# Lab notebook: a three-helix face against a single-stranded DNA-binding protein

The target was the single-stranded DNA-binding protein from an Altiarchaeales archaeon.

Target sequence: MARNIEMKCSELRPKMKNIKITFKVVSTDEAHEVKGKSDNTKHHVMDAVVGDETGMITLTLWDDDIEKISLGKTYELTNGYAGVFKGQMRLNIGKYGSLTEVEDPEFKVDESKNFSEEVHEKYDRRNQGRRQLYGSGSFWPG

Starting binder, a 71-residue minibinder: DEEEELLERFRGMSVEELIDEMEEIIEENASEEEEDQALLFNYGLYNGDYSDKVLEMLMRFVLRIIRRKRQ

This is the structural model for those sequences.
Amino acid sequence: MARNIEMKCSELRPKMKNIKITFKVVSTDEAHEVKGKSDNTKHHVMDAVVGDETGMITLTLWDDDIEKISLGKTYELTNGYAGVFKGQMRLNIGKYGSLTEVEDPEFKVDESKNFSEEVHEKYDRRNQGRRQLYGSGSFWPG
Amino acid sequence: DEEEELLERFRGMSVEELIDEMEEIIEENASEEEEDQALLFNYGLYNGDYSDKVLEMLMRFVLRIIRRKRQ
């Protein structure tokens, strides 16, 4: 089998799967609780900003994954995915991904940009495409 | 009856279509409090948690957003 090529933050695109990427943790937010309304299951979620020499991206961490990272450390993610929520792309570990701490690489994080903050053409054309496909207006009153 | 029409449309969609439609509805209509629950549904869908039960709960969650907006 051909070896999977490691990706850089600048190469990530919405809805990509099977991502292999190495990144340094630049910052972490506070975790907060989310309660599943249908089953009262408690979950915890935390966003972190991670990056490489091409830029940064927001990584969303759920439950036990929150404890797997530390500020300033470097990790290799395998089988991650680039999820989209409210028009923003975010890196995710998911059920099938794994995270391994690795030696600090020689690259410096380019902190000048975060690719999660970029507007993607697919989501900008959503209303235009949806209206063409389904006609004018929305499902909702108002 | 608008809810019945929406449910019929949702049940006719593929999982990919439903994800895209739910994201659009949530982006346009969800309150800040509803965003965490929506994010949890989104995470589940990306990870293959789309059993009939989970999809029905998602559709009902979206309908609750619609009802709230109509008050």
């Amino acid at each position: 089998m051909a070896r999977n090529i490691e990706m850089k933050c600048s190469e990530l695109r919405p809805k990509m799967k099977n991502i292999k990427i190495t990144f340094k943790v630049v910052s972490t937010d506070e975790a907060h609780e989310v309660k599943g309304k249908s089953d009262n299951t408690k979950h915890h979620v935390m966003d972190a900003v991670v990056g490489d020499e091409t830029g940064m991206i927001t990584l969303t961490l759920w439950d036990d994954d929150i404890e797997k990272i530390s500020l300033g450390k470097t990790y290799e993610l395998t089988n991650g995915y680039a999820g989209v929520f409210k028009g923003q792309m975010r890196l995710n570990i998911g059920k099938y991904g794994s995270l391994t701490e690795v030696e600090d690489p020689e690259f410096k994080v380019d902190e000048s940009k975060n690719f999660s903050e970029e507007v993607h053409e697919k989501y900008d054309r959503r209303n235009q495409g949806r209206r063409q496909l389904y006609g004018s207006g929305s499902f909702w009153p108002g | 009856d608008e809810e019945e029409e929406l449910l019929e449309r949702f049940r006719g969609m593929s999982v990919e279509e439903l994800i895209d439609e739910m994201e659009e509805i949530i982006e346009e209509n969800a309150s800040e409090e509803e965003e965490d629950q929506a994010l949890l549904f989104n995470y589940g869908l990306y990870n293959g948690d789309y059993s009939d039960k989970v999809l029905e709960m998602l559709m009902r969650f979206v309908l609750r957003i619609i009802r709230r907006k109509r008050q």

Every structure and every binding outcome below was computed, not measured, and should be read as a prediction.

## Helix 3 across target Val34, Trp62 and Phe85

The first variant was Ala38Met + Asn42Gln + Tyr46Ile, all on binder helix 3. Ala38 had rested against target Phe85. Asn42 had touched Phe85 too, and its side chain hydrogen-bonded to the backbone of target Val84. Tyr46 had lain against target Tyr81 and Gly83, with its own hydrogen bond to the Val84 backbone. The predicted verdict on the three edits was reduced binding, so the starting design remained the incumbent. Met38 still met Phe85, but Gln42 kept only its hydrogen bond, and Ile46 left Tyr81 for target Asn92 and Gly94 as the pose shifted. Isoleucine has no aromatic ring to set against Tyr81, which may have contributed.

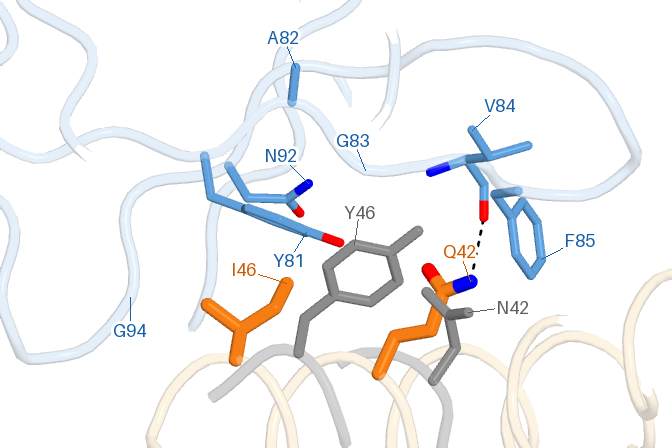
Close-up of Tyr46Ile and Asn42Gln, with the old side chains in gray, the new ones in orange, and target Tyr81, Ala82, Gly83, Val84, Phe85, Asn92 and Gly94 in blue. Only one of the repeated predictions is pictured each time, with dashes for its possible hydrogen bonds; the text counts only contacts that most of the models share.

The next variant was Glu27Lys + Glu35Ala + Leu40Asp + Asp49Asn. On helix 2, Glu27 had rested on target Lys86; on helix 3, Glu35 had formed a salt bridge with the same lysine. Leu40, also on helix 3, had filled a patch made by target Val34, His43 and Trp62. Asp49, in a loop, had no steady contact. When these edits were introduced into the incumbent, binding to the target was predicted to weaken greatly, and they were dropped. The model gave no reliable placement, so new contacts could not be read. A likely factor was the charge that Asp40 brought to a largely nonpolar patch, though the edits were not separated.

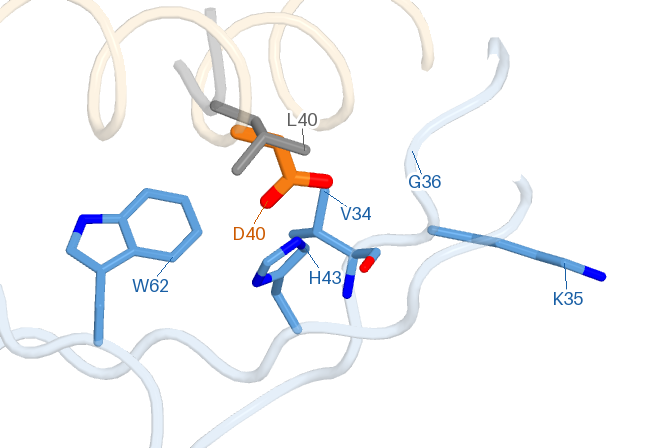
Close-up of Leu40Asp, the variant laid onto the earlier design's pose, with target Val34, Lys35, Gly36, His43 and Trp62.

## Position 46 and target Tyr81

Glu27Met + Glu32Lys + Tyr46His came next. Glu27 had touched target Lys86, and Glu32, at the start of helix 3, had touched nothing steadily. Tyr46 had its contacts with target Tyr81 and Gly83 and its hydrogen bond to the Val84 backbone. According to the prediction, this variant bound the target better than the incumbent, and it became the new incumbent. His46 kept Tyr81 but lost Gly83 and the hydrogen bond. Met27 made only marginal contact with Lys86, and Lys32 made none that lasted. The pose shifted, bringing Val54 of helix 4 onto target Ser38 while Asp20 lost a salt bridge with target Lys15. These contacts do not explain the gain.

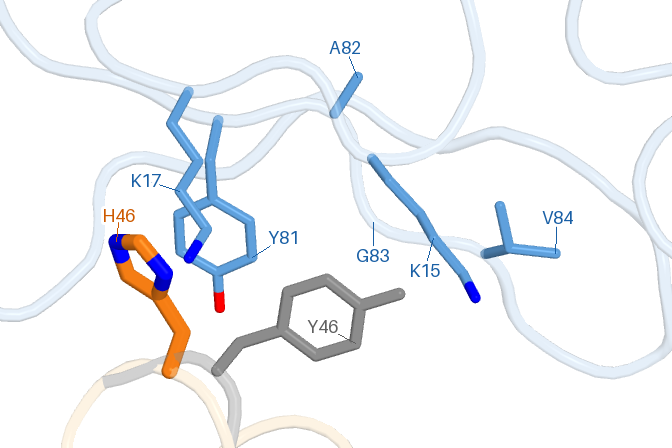
Close-up of Tyr46His, with target Lys15, Lys17, Tyr81, Ala82, Gly83 and Val84.

Glu23Gln + Asn42Met + His46Leu followed. In the incumbent, neither Glu23 on helix 2 nor Asn42 had a steady contact, while His46 lay against target Tyr81. Carrying these edits, the binder was expected to attach to the target far less firmly, and the incumbent stayed. Gln23 gained a hydrogen bond to the Val84 backbone, Met42 met Phe85, and Leu46 still touched Tyr81. Helix 4, however, lost Val54 from target Ser38 and Met57 from target Lys37. Those losses may have mattered, but the contacts do not account for so large a drop.

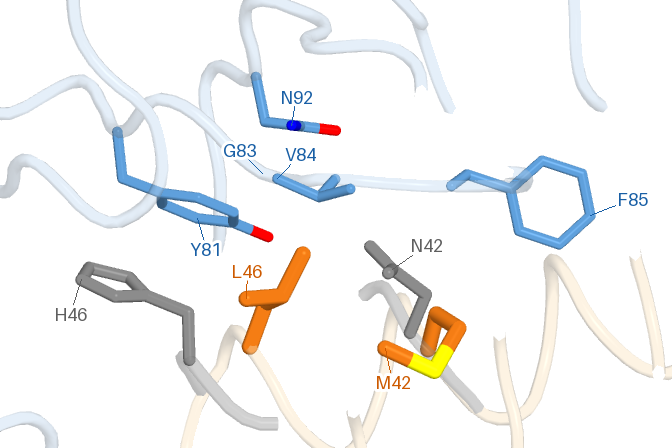
Close-up of His46Leu and Asn42Met, the old binder laid onto the new pose, with target Tyr81, Gly83, Val84, Phe85 and Asn92.

## Helix 1 and the middle of helix 3

Leu6Met + Glu23Leu + Lys32Arg was tried next. Leu6, on helix 1, had rested against target Trp140; Glu23 and Lys32 had no steady contacts. Should these edits have been adopted, the target was predicted to be held more weakly, so they were not. Met6 lost Trp140, and Leu23 and Arg32 found no partners. In the shifted pose, Glu24 gained a salt bridge with target Lys15 and Asn42 a hydrogen bond to target Tyr81. Against that, Gln37 and Asn47 lost hydrogen bonds to the backbones of target Lys37 and Lys95, a plausible cost.

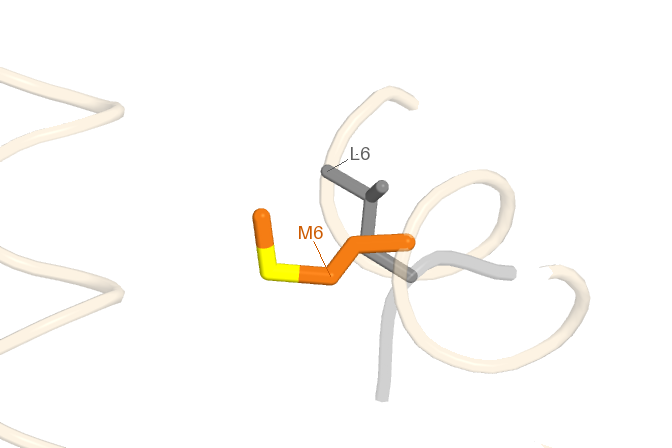
Close-up of Leu6Met, the old binder laid onto the new pose, with no target residue close enough to be drawn.

The following variant was Glu21Val + Ile26Asp + Asp36Tyr + Leu39Phe. On helix 2, Glu21 had no steady contact and Ile26 only grazed target Phe85. On helix 3, Asp36 touched target His32 and Val34 and hydrogen-bonded to His32, while Leu39 sat against target Trp62 and Phe85. With the edits in place, the target was predicted to be engaged worse than by the incumbent, which stayed. Val21 met target Leu133, Tyr36 added Val45, and Phe39 added Thr60 and Arg90. Asp26 made only slight contact with target Arg125. The larger rings gained contacts, yet Gln37 lost its hold on target Lys37 as the pose moved, which may have offset them.

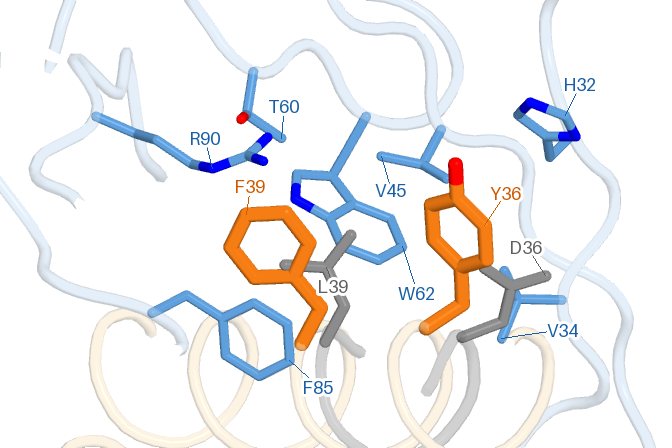
Close-up of Asp36Tyr and Leu39Phe, with target His32, Val34, Val45, Thr60, Trp62, Phe85 and Arg90.

Next came Arg9Trp + Met13Val + Glu33Asp + Asp36Asn. Arg9 of helix 1 had touched target Tyr134 and hydrogen-bonded to its backbone, and Asp36 had its His32 and Val34 contacts. Met13, in a loop, and Glu33, on helix 3, had none that were steady. The predicted verdict was greatly reduced binding, and the incumbent was kept. Trp9 and Val13 made no steady contact, Asn36 kept only Val34, and Asp33 gained a salt bridge with target Lys37. Losing the polar anchor at Tyr134 was one plausible cost among several changes.

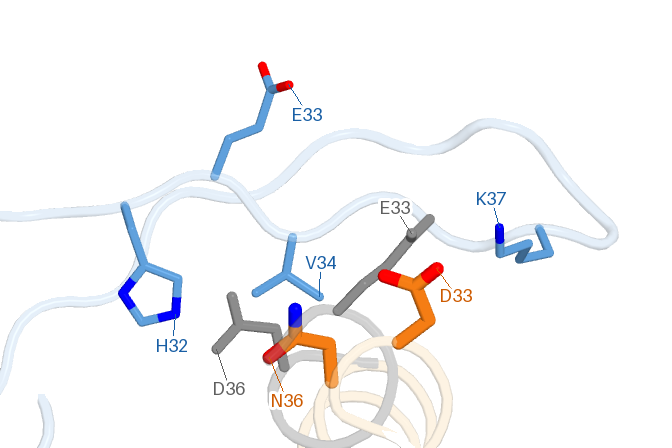
Close-up of Asp36Asn and Glu33Asp, with target His32, Glu33, Val34 and Lys37.

Glu2Ile + Glu23Trp + Leu40Trp then returned to the nonpolar patch. Glu2, on helix 1, and Glu23 had no steady contacts; Leu40 lay against target His43 and Trp62. When the edits were introduced into the incumbent, binding was predicted to weaken greatly, and they were set aside. No trustworthy placement emerged, so contacts cannot explain the result. Tryptophan's bulk may simply have been too much at position 40.

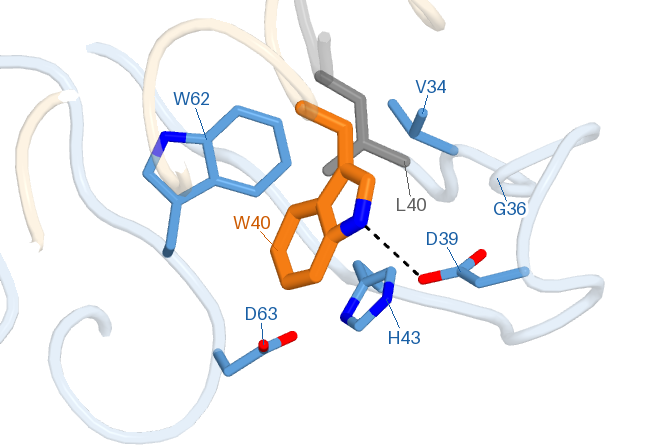
Close-up of Leu40Trp, with target Val34, Gly36, Asp39, His43, Trp62 and Asp63.

## Helix 2 beside target Phe85 and Lys86

Leu6Ile + Glu23Asp + Gly44Gln + Arg64Asp was next. Leu6 had rested against target Trp140, while Glu23, Gly44 on helix 3 and Arg64 on helix 4 had no steady contacts. According to the prediction, this variant bound the target better than the incumbent, and it took over that role. Asp23 now touched target Phe85 and Lys86 and hydrogen-bonded to the backbones of Lys86 and Gly87. Gln44 hydrogen-bonded to target Ser38, Ile6 moved to Tyr134, and Asp64 stayed free. The new polar contacts plausibly helped, but the edits were not tested apart.

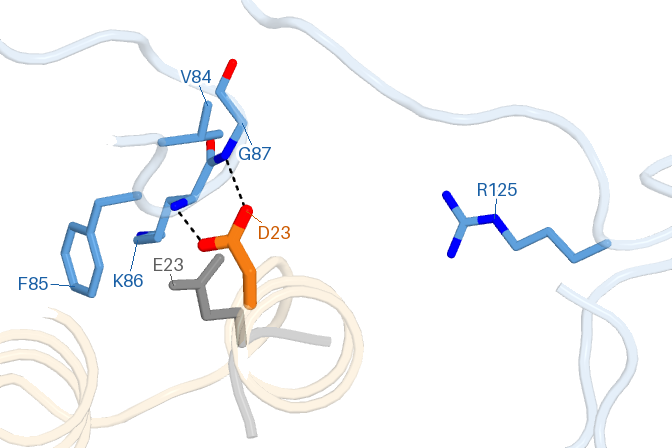
Close-up of Glu23Asp, with target Val84, Phe85, Lys86, Gly87 and Arg125.

Then came Glu5Gln + Asp23Ala + Leu39Met + Val54Ile. Asp23 had the contacts just described, Leu39 touched target Trp62 and Phe85, and Val54 touched target Ser38; Glu5, on helix 1, was free. Carrying these edits, the binder was expected to attach far less firmly, so the incumbent stood. Ala23 and Ile54 lost their contacts, Met39 kept both of its own, and Gln5 remained free. Elsewhere, Ile26 left Lys86, Leu40 left Val34 and Asn47 left Gly94. With losses spread over three helices, no single edit can be blamed.

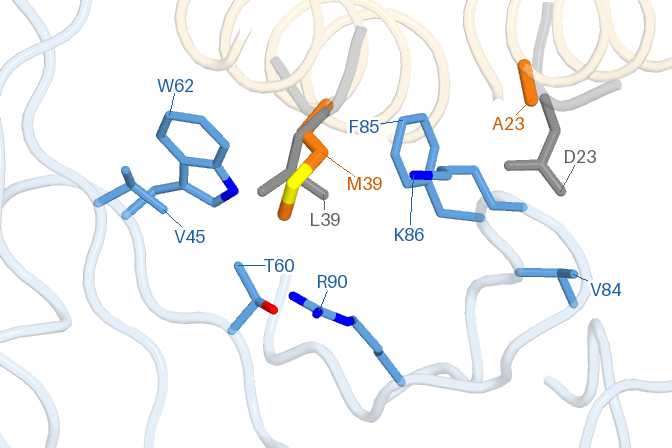
Close-up of Leu39Met and Asp23Ala, with target Val45, Thr60, Trp62, Val84, Phe85, Lys86 and Arg90.

Glu21Gln + Asp23Gln + Lys32Phe + Glu35Gln changed the same border. Glu21 had grazed target Tyr134 and Trp140, and Lys32 had grazed His32. Asp23 had its contacts around Phe85 to Gly87, and Glu35 its salt bridge with Lys86. Should these edits have been adopted, the target was predicted to be held about equally tightly; without a gain, the incumbent stayed. Gln23 lost its contacts and Gln35 exchanged Lys86 for Phe85, but Phe32 now covered both Phe85 and Lys86. That new nonpolar surface may have balanced the lost polar links.

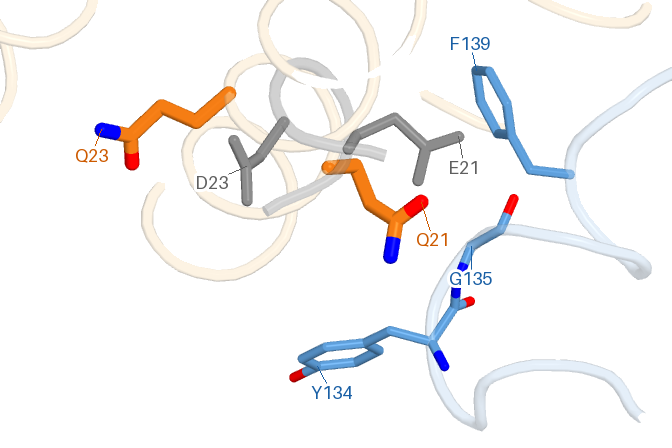
Close-up of Asp23Gln and Glu21Gln, the old binder laid onto the new pose, with target Tyr134, Gly135 and Phe139.

## The core of helix 3 and the target's Ser38 loop

Phe10Leu + Glu28Arg + Leu40Ile + Lys69Ala followed. Leu40 had filled the Val34, His43 and Trp62 patch; Phe10 on helix 1, Glu28 on helix 2 and Lys69 on helix 4 had no steady contacts. With the edits in place, the target was predicted to be engaged better than by the incumbent, and this variant replaced it. Ile40 kept all three partners and added target Lys35. Arg28 lay along target Arg131 despite their like charges, while Leu10 and Ala69 stayed free. Gln37 gained a hydrogen bond to the Ser38 backbone. The fuller contact at position 40 may have helped.

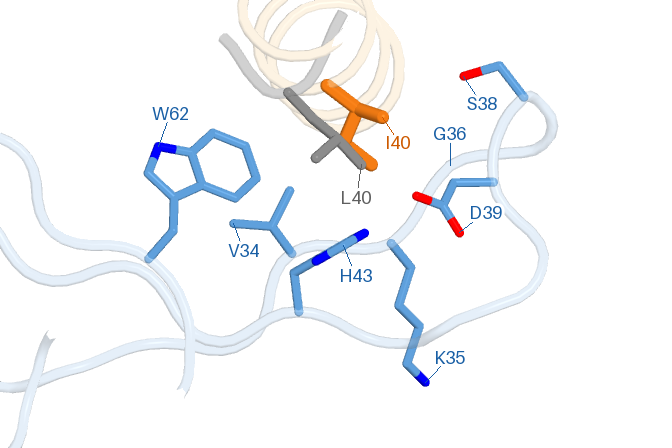
Close-up of Leu40Ile, with target Val34, Lys35, Gly36, Ser38, Asp39, His43 and Trp62.

Glu35Asp + Asp36Gln + Leu39Ile + Arg70Ile was built on that design. Glu35 held its Lys86 salt bridge, Asp36 touched Val34, and Leu39 touched target Val45, Trp62 and Phe85; Arg70, on helix 4, was free. The predicted verdict was greatly reduced binding, and the incumbent remained. Asp35 kept the salt bridge, Gln36 kept Val34, and Ile39 lost Val45. Ala38 also lost Phe85, while Gln37 and Phe41 lost Ser38. This scattered loosening is a plausible cause, though its source is unresolved.

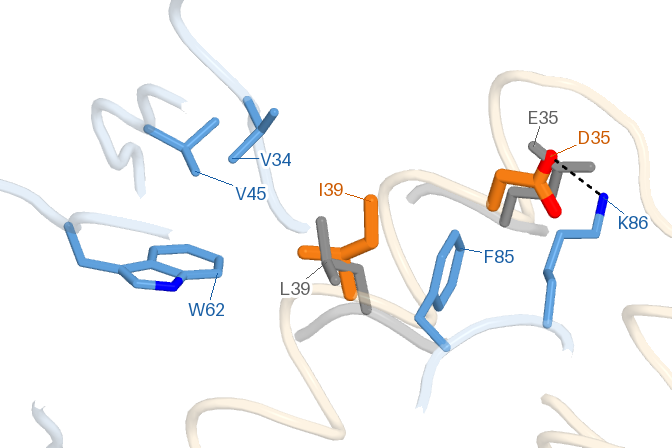
Close-up of Leu39Ile and Glu35Asp, with target Val34, Val45, Trp62, Phe85 and Lys86.

The next variant was Ala38Gly + Leu39Arg + Asn42Gln + Gln44Asn. Ala38 had touched Phe85, Leu39 its three nonpolar partners, and Asn42 both Phe85 and the Val84 backbone; Gln44 had hydrogen-bonded to Ser38. When these edits were introduced into the incumbent, binding was predicted to weaken greatly, and they were rejected. Arg39 gained a salt bridge with target Asp47 and a hydrogen bond to Thr60, but came near like-charged Arg90. Gly38 hardly met Phe85, Gln42 lost it, and Asn44 exchanged Ser38 for Asp39. A charged side chain in a mostly nonpolar site was a likely burden.

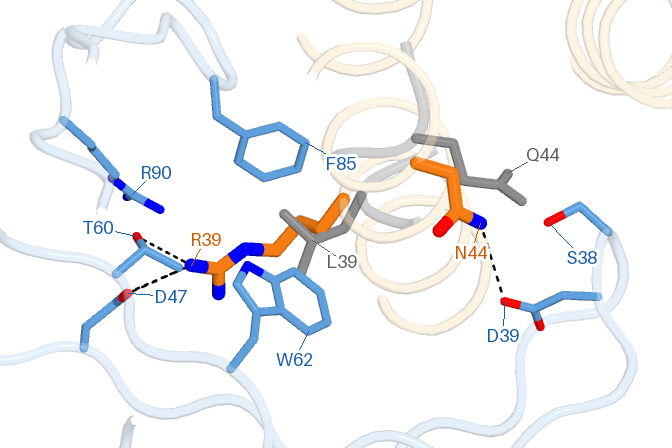
Close-up of Leu39Arg and Gln44Asn, with target Ser38, Asp39, Asp47, Thr60, Trp62, Phe85 and Arg90.

Met27Ile + Arg28Gln + Phe41Leu + Tyr43Phe came after it. Met27 had touched target Lys86 and Gly87, Arg28 had lain along Arg131, Phe41 had covered Ser38, and Tyr43 had met Trp62 and Gly94. According to the prediction, this variant bound the target far worse than the incumbent, which was retained. Ile27 lost Gly87, Gln28 moved to target Phe139 and Trp140, Leu41 touched nothing steadily, and Phe43 kept only Trp62. Gln37 and Gln44 also lost their hydrogen bonds to Ser38, so a weakened grip on that loop is a reasonable inference.

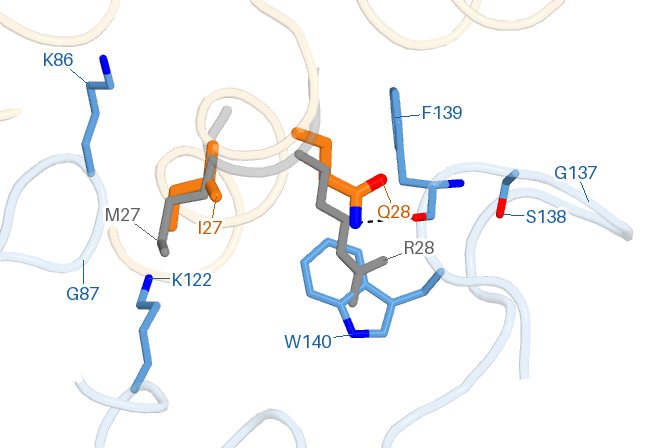
Close-up of Met27Ile and Arg28Gln, with target Lys86, Gly87, Lys122, Gly137, Ser138, Phe139 and Trp140.

Ile25Leu + Ile40Leu + Asn42Gln + Met57Asn was then tested. Ile25, on helix 2, was free. Ile40 had its four-residue patch, Asn42 its Phe85 and Val84 contacts, and Met57, on helix 4, touched target Lys37 and Ser38. Carrying these edits, the binder was expected to attach less firmly, and the incumbent held. Leu40 lost Lys35, Gln42 kept its hydrogen bond but lost Phe85, Asn57 lost Lys37, and Leu25 stayed free. Reduced nonpolar contact is a plausible reason, shared among several edits.

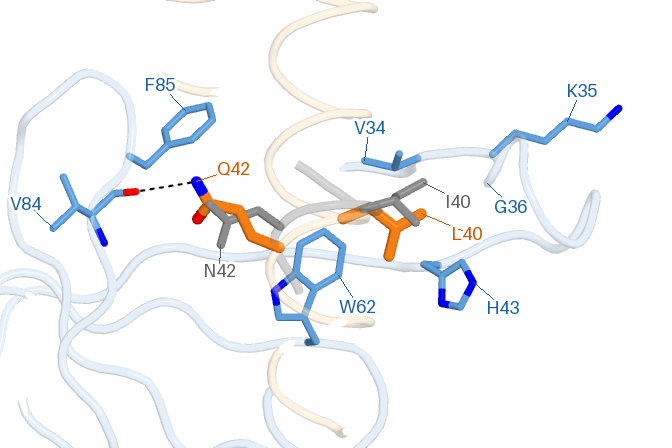
Close-up of Ile40Leu and Asn42Gln, with target Val34, Lys35, Gly36, His43, Trp62, Val84 and Phe85.

The best design was therefore the one carrying Phe10Leu + Glu28Arg + Leu40Ile + Lys69Ala on top of the two earlier accepted sets. It was predicted to bind far better than the starting binder.

Final binder sequence: DEEEEILERLRGMSVEELIDEMDEIIMRNASKEEEDQALIFNYQLHNGDYSDKVLEMLMRFVLDIIRRARQ

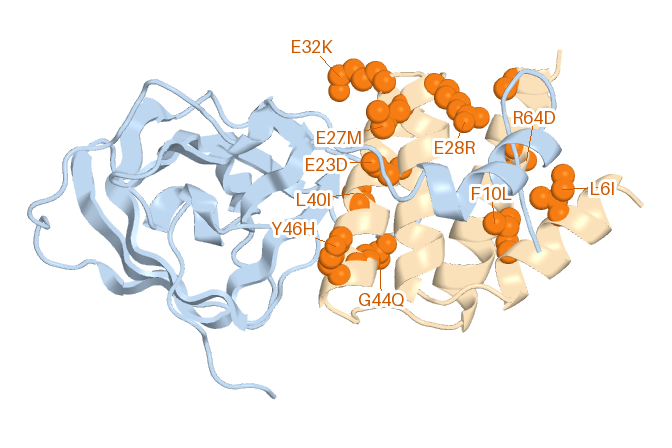
The whole final complex, with the target in pale blue, the binder in pale orange, and the side chains that differ from the start shown as orange spheres.

## What this target wants from a binder

The predictions favor a helix 3 that is nonpolar at its center and polar at chosen points around it. Position 40 suits a medium-sized aliphatic residue against target Val34, His43 and Trp62. Isoleucine was in the best design, while variants with aspartate or tryptophan fared far worse. Leucine is favored at 39; methionine, phenylalanine, isoleucine and arginine all appeared in weaker variants, though never alone.

At position 42, asparagine could both touch Phe85 and hydrogen-bond to the Val84 backbone. Glutamine kept only the bond in three weaker variants. At 46, histidine is favored over isoleucine or leucine beside Tyr81. At 44, glutamine offers a hydrogen bond to Ser38, and Phe41 adds cover there.

On helix 2, aspartate at 23 can reach the Lys86 and Gly87 backbones, and Glu35 on helix 3 can pair with Lys86. Neither is proven essential, since a variant with glutamine at both, alongside other edits, was predicted to bind about as well. The clearest things to avoid are charge or excess bulk in the central patch, and combinations that loosen the Ser38 loop. Because edits came in groups, these remain preferences to test one at a time.